Nanobody replacements at a charged site on a histidine phosphatase

This site on a histidine phosphatase from Phyllobacteriaceae poses a problem of mixed chemistry. Arginines and lysines dominate it, many on loops, but acidic residues and tryptophans lie among them, so a binder has both charges and aromatic surface to accommodate.

Target sequence: MRQLFLLRHGKSSWDNPALPDFSRPLAERGRKAARLVGKEMASRGWMPDLAIVSAAIRTRQTWERIVAQWPKNACVFEFSDAIYEAQPERILAEIRKVNGSIQSLLVIGHNPGLETLAWQLASTTSDANALQTMSRKFPTGAVVRFQTMERWANLHPASADLTDFLRPKDLAWSILPSS

Starting nanobody (VHH): EVQLVESGGGLVQPGGSLRLSCAASGFPLSSSDGIHWVRRAPGKGEELVARIQPYSGPSYYADSVKGRFTISADISKNTAYLQMNSLRVEDTAVYYCARNNELHDDSDDDDDFDHWGQGTLVTVSS

Backbone model:
């Protein structure tokens, strides 16, 4: 059983509107969200074997904050120009190239391509509550988790069970003590 | 220039129907991450009513409108619709269509949108 995580970068900053889109960095909120998401992923055992990260600054910074929450050398990673604002078909093509020895894969990318791919991959046995939450909005910093019996090269529409949808908003709330 | 123009609001009796339109210009609906309908009633906050993604995925509906409202889109007209059936007095509000784009998302709220229409008033009263 293989695991796939699709993660949308954290909230980006508009403080310098002259920057090219590729160079636009995270906002403070996005940096905090990435740290919280990284910590939650570790607590759930969602530390992947390989991360493929869009080469844009905001996606790299998201990765840097996430992986900082994990043990050293917990994950091999690479930056990809191909994932930068890619359409879902291109993202899937890059996933299909992943070595068969990789059991868990994280892709950090951009909407709408990332969300569209998530809907395309989701099987009919996916978690109904996760699907409902995702249908409302796929916000910055969110991560969706899939499980599949397919090899990466054979991943195709409806071939993966969407098991979880994690939003930064829910983490901040879940950390607060209940009354 | 990105624009969203709502139309189709009006006065209707409880149990009646209305169809709202959201004409989009400056971007194709097929390339967006979705169009939302949001409503604001006097003295109440914003409520996300429905979302449609023209590419794939199911539409979202608030629990307050499930089974009564249907969101749809016509890509060839670059227009989204909200069919509102079995209307109730509590559906009285100004209805907006909205787009969420991370390039313009500056708020902490999940319901933050970068472009809004001017709104169309729906009044449900006997």
């Amino acid at each position: 059983m293989r695991q796939l995580f699709l993660l949308r970068h954290g909230k980006s900053s508009w403080d310098n509107p002259a920057l090219p889109d590729f160079s636009r960095p995270l906002a403070e909120r996005g940096r905090k969200a990435a740290r919280l998401v990284g910590k939650e992923m570790a607590s759930r055992g969602w530390m992947p074997d390989l991360a493929i990260v869009s080469a844009a600054i905001r996606t790299r910074q998201t990765w840097e904050r996430i992986v900082a929450q994990w043990p050293k050398n917990a994950c091999v990673f690479e930056f990809s120009d191909a994932i930068y604002e890619a359409q879902p078909e291109r993202i899937l093509a890059e996933i299909r190239k992943v070595n068969g020895s990789i059991q868990s894969l994280l892709v950090i990318g951009h909407n709408p391509g990332l969300e569209t791919l998530a809907w395309q991959l989701a099987s009919t046995t996916s978690d109904a509550n996760a699907l409902q939450t995702m249908s409302r909005k796929f916000p910055t910093g969110a991560v969706v988790r899939f499980q599949t019996m397919e090899r990466w090269a054979n991943l195709h529409p409806a071939s993966a069970d969407l098991t979880d949808f994690l939003r930064p908003k829910d983490l901040a709330w879940s950390i607060l003590p209940s009354s | 220039e990105v624009q969203l123009v709502e139309s189709g609001g009006g006065l209707v009796q409880p149990g009646g129907s209305l169809r709202l339109s959201c004409a989009a210009s400056g971007f194709p609906l097929s390339s967006s991450d979705g169009i939302h309908w949001v409503r604001r009633a006097p003295g109440k906050g914003e409520e996300l009513v429905a979302r449609i993604q023209p590419y794939s995925g199911p539409s979202y509906y608030a629990d307050s409108v499930k089974g009564r409202f249907t969101i749809s889109a016509d890509i060839s007209k670059n227009t989204a619709y909200l069919q509102m059936n079995s209307l109730r007095v509590e559906d009285t509000a100004v209805y907006y269509c909205a787009r969420n784009n991370e390039l313009h998302d500056d708020s902490d709220d999940d319901d933050d949108f970068d472009h809004w229409g001017q709104g169309t008033l729906v009044t449900v009263s006997s």

All structures and binding effects here are computed, and none is measured. Numbering is sequential along each chain, without an antibody scheme.

At the start, the binder's acidic CDR3 meets target Lys11, Trp14 and Arg24, while CDR2 lies against the helical surface carrying target Glu115, Trp119 and Arg136. Each mutant is made from, and compared with, the best design so far, called the incumbent.

Mutant 1 is p.Asp106Tyr + p.Asp110Asn, in CDR3. Asp106 only grazes target Lys11 and Trp14, while the Asp110 backbone hydrogen-bonds to target Lys137. Predicted binding is about the same, and the start remains the incumbent. The pose shifts: Tyr106 brushes target Arg29, Asn110 has no stable partner, and binder Asp105 gains a salt bridge to that arginine. Gain and loss may cancel.

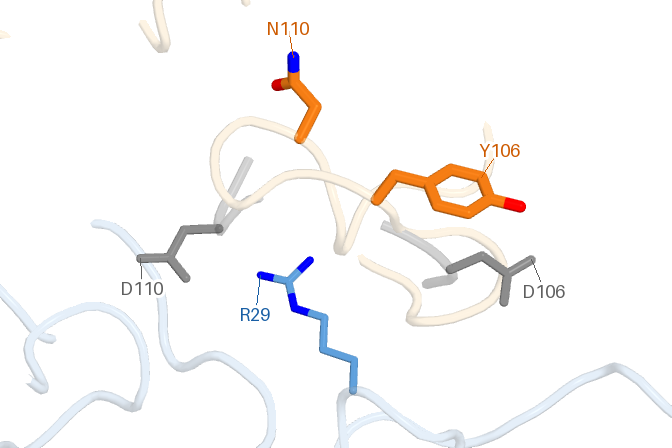
p.Asp106Tyr + p.Asp110Asn near target Arg29, with old side chains gray, new ones orange and target residues blue. Throughout, dashed lines are the polar contacts of just the one model drawn; the text goes by what most predictions agree on, which may be fewer bonds.

Mutant 2, p.Leu103Ile, alters a CDR3 residue resting against target Trp14. It leaves predicted binding essentially unchanged and is not kept. Isoleucine meets the same tryptophan, suggesting that either aliphatic shape serves there.

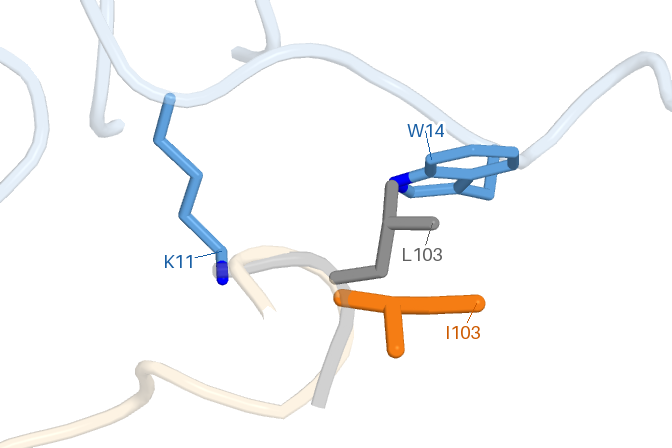
p.Leu103Ile beside target Lys11 and Trp14.

Mutant 3, p.Gly57Leu, adds a side chain where CDR2 just reaches target Trp119. This is predicted to impair binding, so glycine stays. Leucine makes no better contact, and binder Arg51 loses its hydrogen bond to the backbone of target Met134. The loop may need glycine's conformational freedom.

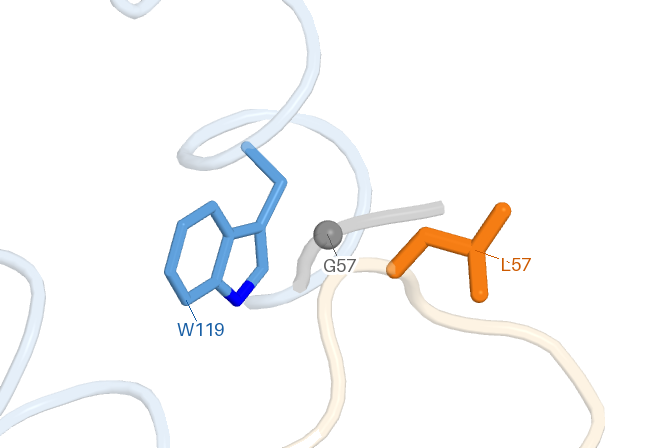
p.Gly57Leu near target Trp119.

Mutant 4 is p.Pro58Phe + p.Asn100Thr. Pro58 in CDR2 lies against target Trp119, and Asn100 in CDR3 skims target Lys137. The pair is predicted to impair binding severely and is dropped. No reliable pose emerges, so there are no new contacts to read. Phenylalanine might be too bulky beside the tryptophan, but either replacement could be responsible.

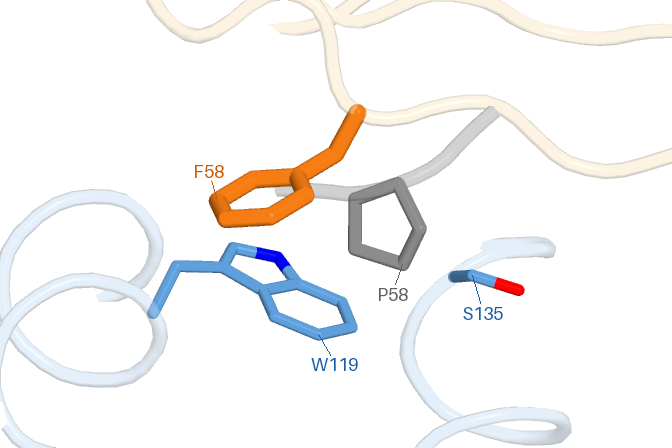
p.Pro58Phe laid onto the incumbent's pose, with target Trp119 and Ser135.

Mutant 5, p.Pro58Ala + p.Leu103Asp, changes the residues that rest on target Trp119 and Trp14, respectively. It is predicted to improve binding and becomes the incumbent. Both tryptophan contacts survive, and Asp103 adds a hydrogen bond to target Ser12 and a salt bridge to target Arg24. The pose shifts, bringing binder Tyr55 against target Gln87 and Pro88, although binder His36 and Arg51 each lose a hydrogen bond to the target backbone. A carboxylate plausibly suits these basic loops better than leucine, but its contribution cannot be separated from alanine's.

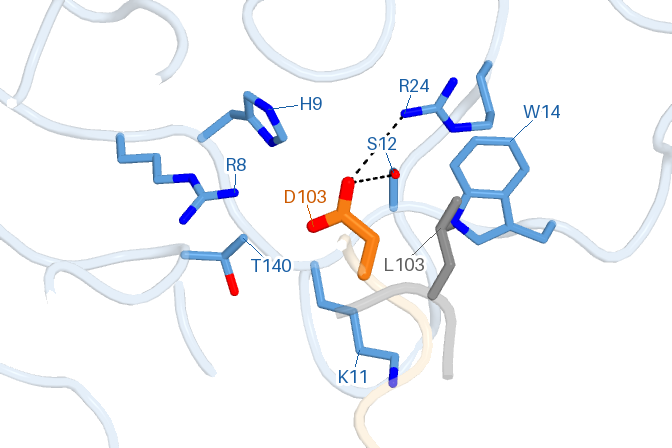
p.Leu103Asp among target residues including Lys11, Ser12, Trp14 and Arg24.

Mutant 6, p.Gln53Asn, shortens a CDR2 side chain that leans on target Glu115. Removing this one methylene is predicted to impair binding greatly, and the incumbent stands. The complex cannot be placed with confidence. Since the amide is preserved, lost reach is a reasonable guess at the cause.

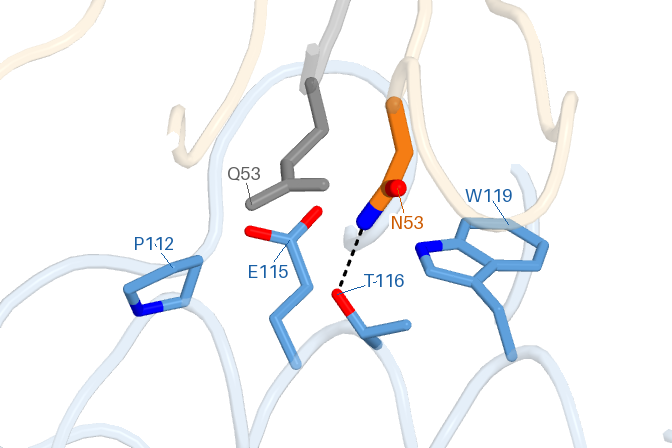
p.Gln53Asn with target Pro112, Glu115, Thr116 and Trp119.

Mutant 7 is p.Arg51His, in CDR2. The arginine forms a salt bridge with target Glu115, hydrogen-bonds to the backbone of target Ser135 and lies against target Arg136. Histidine is predicted to impair binding sharply and is not retained. It yields no dependable pose. Shorter and mostly neutral, it probably cannot serve the carboxylate and the backbone together.

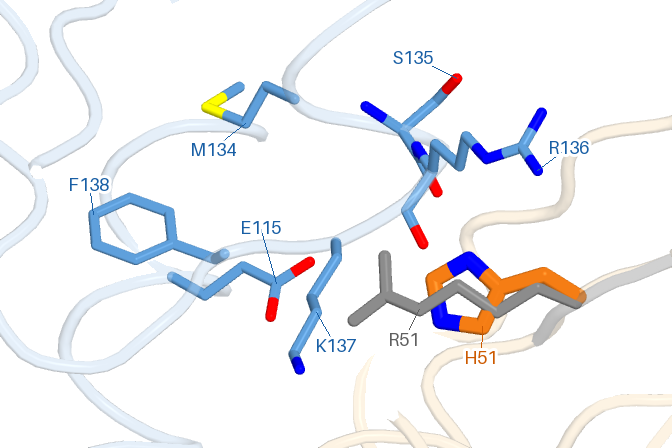
p.Arg51His laid onto the incumbent's pose, near target Glu115, Ser135 and Arg136.

Mutant 8, p.Arg51Ile + p.Asp110Ala, replaces the same arginine along with a CDR3 aspartate that now pairs with target Arg167 and Lys169. The combination is predicted to impair binding heavily and is set aside, with no convincing bound arrangement. Neither new side chain can form a salt bridge. Given mutant 7, losing arginine may be enough, leaving alanine's share unknown.

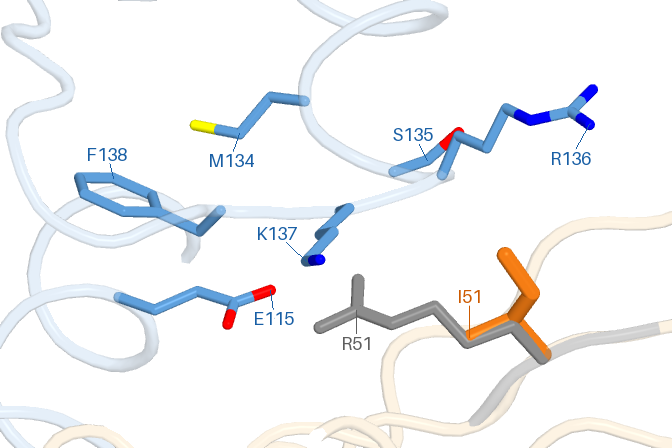
p.Arg51Ile laid onto the incumbent's pose, with target Glu115 and Met134 through Phe138.

Mutant 9 is p.Ser31Trp + p.Gln53Met. Ser31 in CDR1 scarcely reaches target Pro112, while Gln53 contacts target Glu115. Together the replacements are predicted to improve binding, and both carry forward. Met53 keeps the glutamate contact, and Trp31 lightly touches target Gln87 and Pro112. Alongside the asparagine result, this suggests that length matters more than an amide at position 53. Still, some contacts elsewhere disappear, and the new ones do not clearly explain the gain or assign it to either replacement.

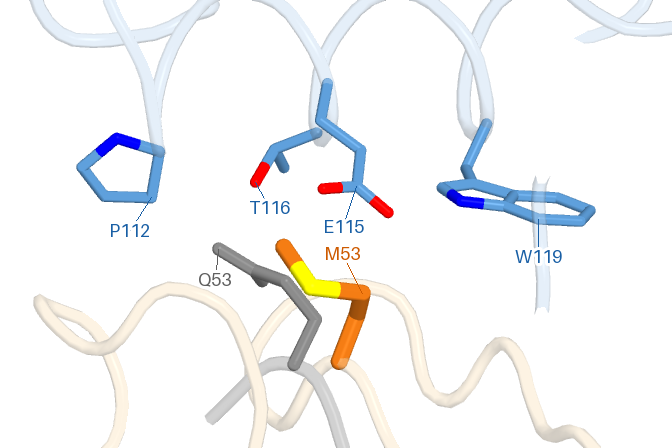
p.Gln53Met with target Pro112, Glu115, Thr116 and Trp119.

Mutant 10, p.Asp108Glu, lengthens a CDR3 acid that pairs with target Arg29. Predicted binding hardly moves, so aspartate remains. Glu108 gives up the salt bridge and merely brushes target Lys169, implying that this ion pair contributes little.

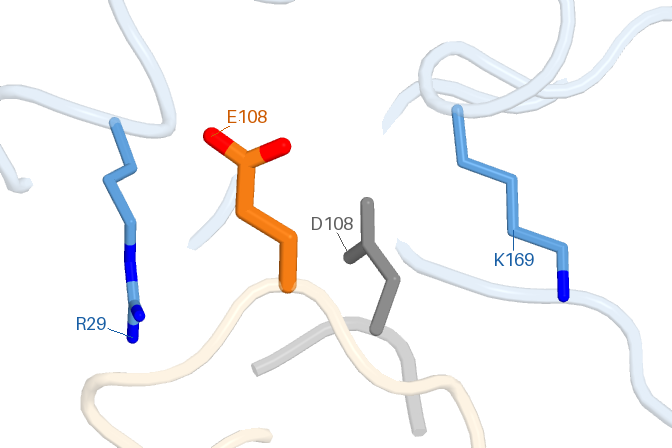
p.Asp108Glu with target Arg29 and Lys169.

Mutant 11 is p.Ser56Leu + p.Asp109Gly. Ser56 in CDR2 sits against target Trp119, and the Asp109 backbone in CDR3 hydrogen-bonds to target Lys137. The incumbent holds, as this mutant is predicted to impair binding greatly. Leu56 covers target Thr116 and Trp119, but binder Ala58 leaves that tryptophan, binder Tyr55 loses its hydrogen bond to target Glu89, and Gly109 has no lasting contact. Crowding in CDR2, a looser CDR3 or both could account for it.

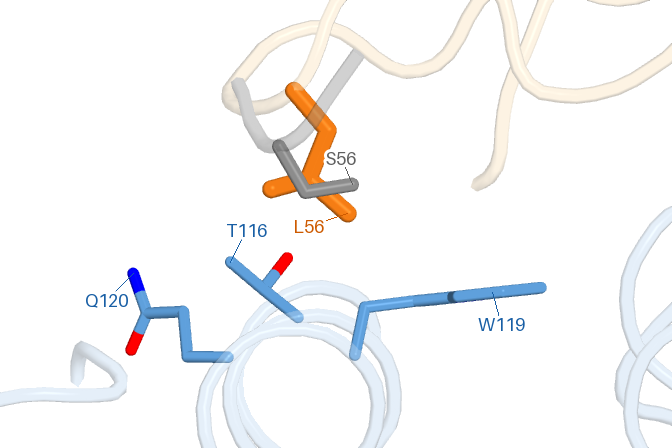
p.Ser56Leu beside target Thr116, Trp119 and Gln120.

Mutant 12, p.Asp33Glu, extends the CDR1 acid that forms a salt bridge with target Arg8. The predicted effect is roughly neutral, and the incumbent is unchanged. Glu33 preserves the bridge and adds packing against target Asn111, so charge may matter more here than exact length.

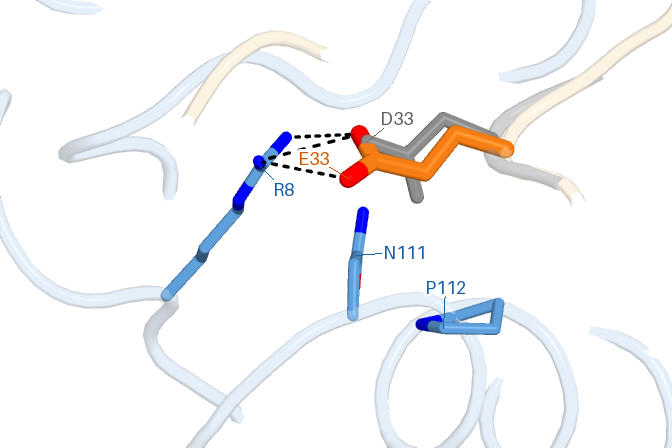
p.Asp33Glu with target Arg8, Asn111 and Pro112.

Mutant 13, p.His104Ser, changes a CDR3 residue in marginal contact with target Lys11. Serine is predicted to improve binding, giving a new incumbent. It hydrogen-bonds to target Lys137, while its backbone bonds to target Thr140, including a main-chain pairing. The small side chain probably lets the loop settle closer. Binder Asp33 also gains a hydrogen bond to target Asn111, whereas binder Asp108 and Asp110 each lose a salt bridge, apparently an affordable exchange.

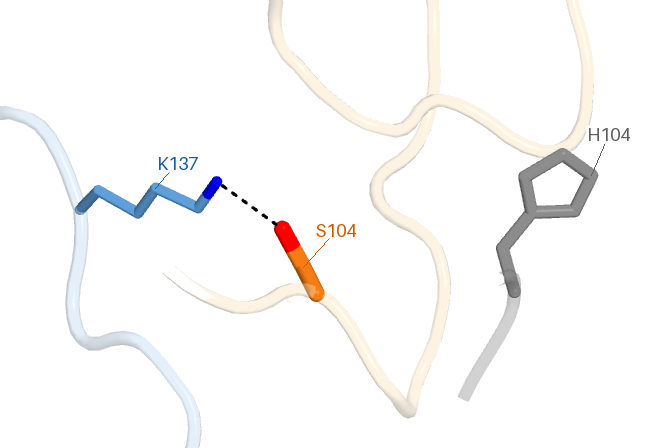
p.His104Ser near target Lys137.

Mutant 14 is p.Ser56Asp + p.Ser107Gly. These serines, in CDR2 and CDR3, rest against target Trp119 and Arg29, respectively. Replacing both is predicted to impair binding severely, and neither change is kept. Without a trustworthy pose the cause is uncertain: a carboxylate may be costly to bury against the indole, or glycine may make CDR3 too mobile.

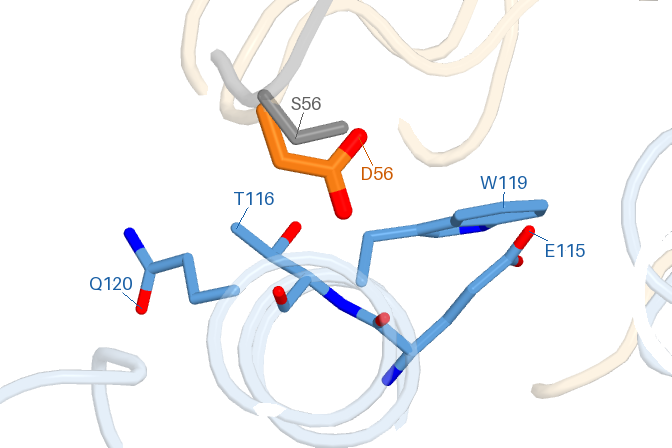
p.Ser56Asp laid onto the incumbent's pose, with target Glu115, Thr116, Trp119 and Gln120.

Mutant 15 is p.Asp33Leu + p.Ser56Gly. Asp33 engages target Arg8 and Asn111, though close to the like charge of target Glu115, and Ser56 contacts target Trp119. This pair is predicted to impair binding greatly and is discarded. No well-defined complex results. Leucine cannot make the acid's polar bonds and glycine has no side chain to pack, so either could contribute.

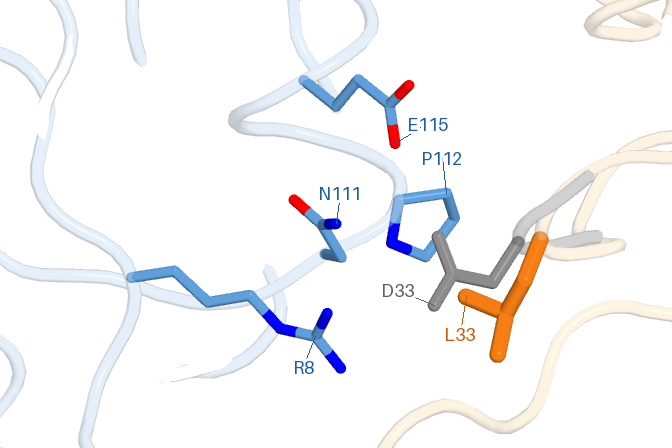
p.Asp33Leu with target Arg8, Asn111, Pro112 and Glu115.

The best design overall is mutant 13, carrying p.Ser31Trp + p.Gln53Met + p.Pro58Ala + p.Leu103Asp + p.His104Ser. It is predicted to bind far better than the start, with a confidently modelled interface.

Final sequence: EVQLVESGGGLVQPGGSLRLSCAASGFPLSWSDGIHWVRRAPGKGEELVARIMPYSGASYYADSVKGRFTISADISKNTAYLQMNSLRVEDTAVYYCARNNEDSDDSDDDDDFDHWGQGTLVTVSS

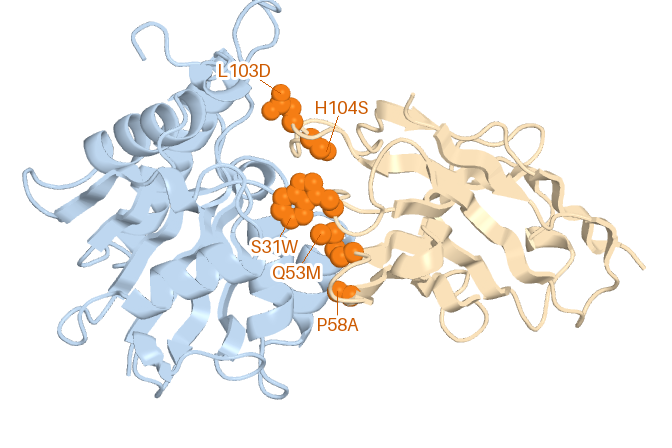
The whole final complex, with the target pale blue, the binder pale orange and side chains that differ from the start as orange spheres.

Against the target's basic loops, the predictions favor well-placed acids and a small hydrogen-bonding residue: aspartate or glutamate at binder position 33 for target Arg8, Asp103 for target Ser12 and Arg24, and Ser104 for target Lys137 and Thr140. Serine 104 is the only gain isolated by a single replacement. Not every salt bridge counts equally, and that of binder Asp108 appears dispensable.

Against the helices, they favor binder Arg51 and a long side chain such as methionine at 53, both meeting target Glu115, with compact Ser56, Gly57 and Ala58 around target Trp119. In the final model, binder Trp31 covers target Ala86, Gln87, Pro112 and Gly113, while binder Tyr55 and Tyr60 add further aromatic packing. The predictions argue against replacing Arg51, shortening residue 53 or putting leucine at 57. On the weaker evidence of paired replacements, they also discourage bulk at 58, a nonpolar residue at 33 and departures from serine at 56.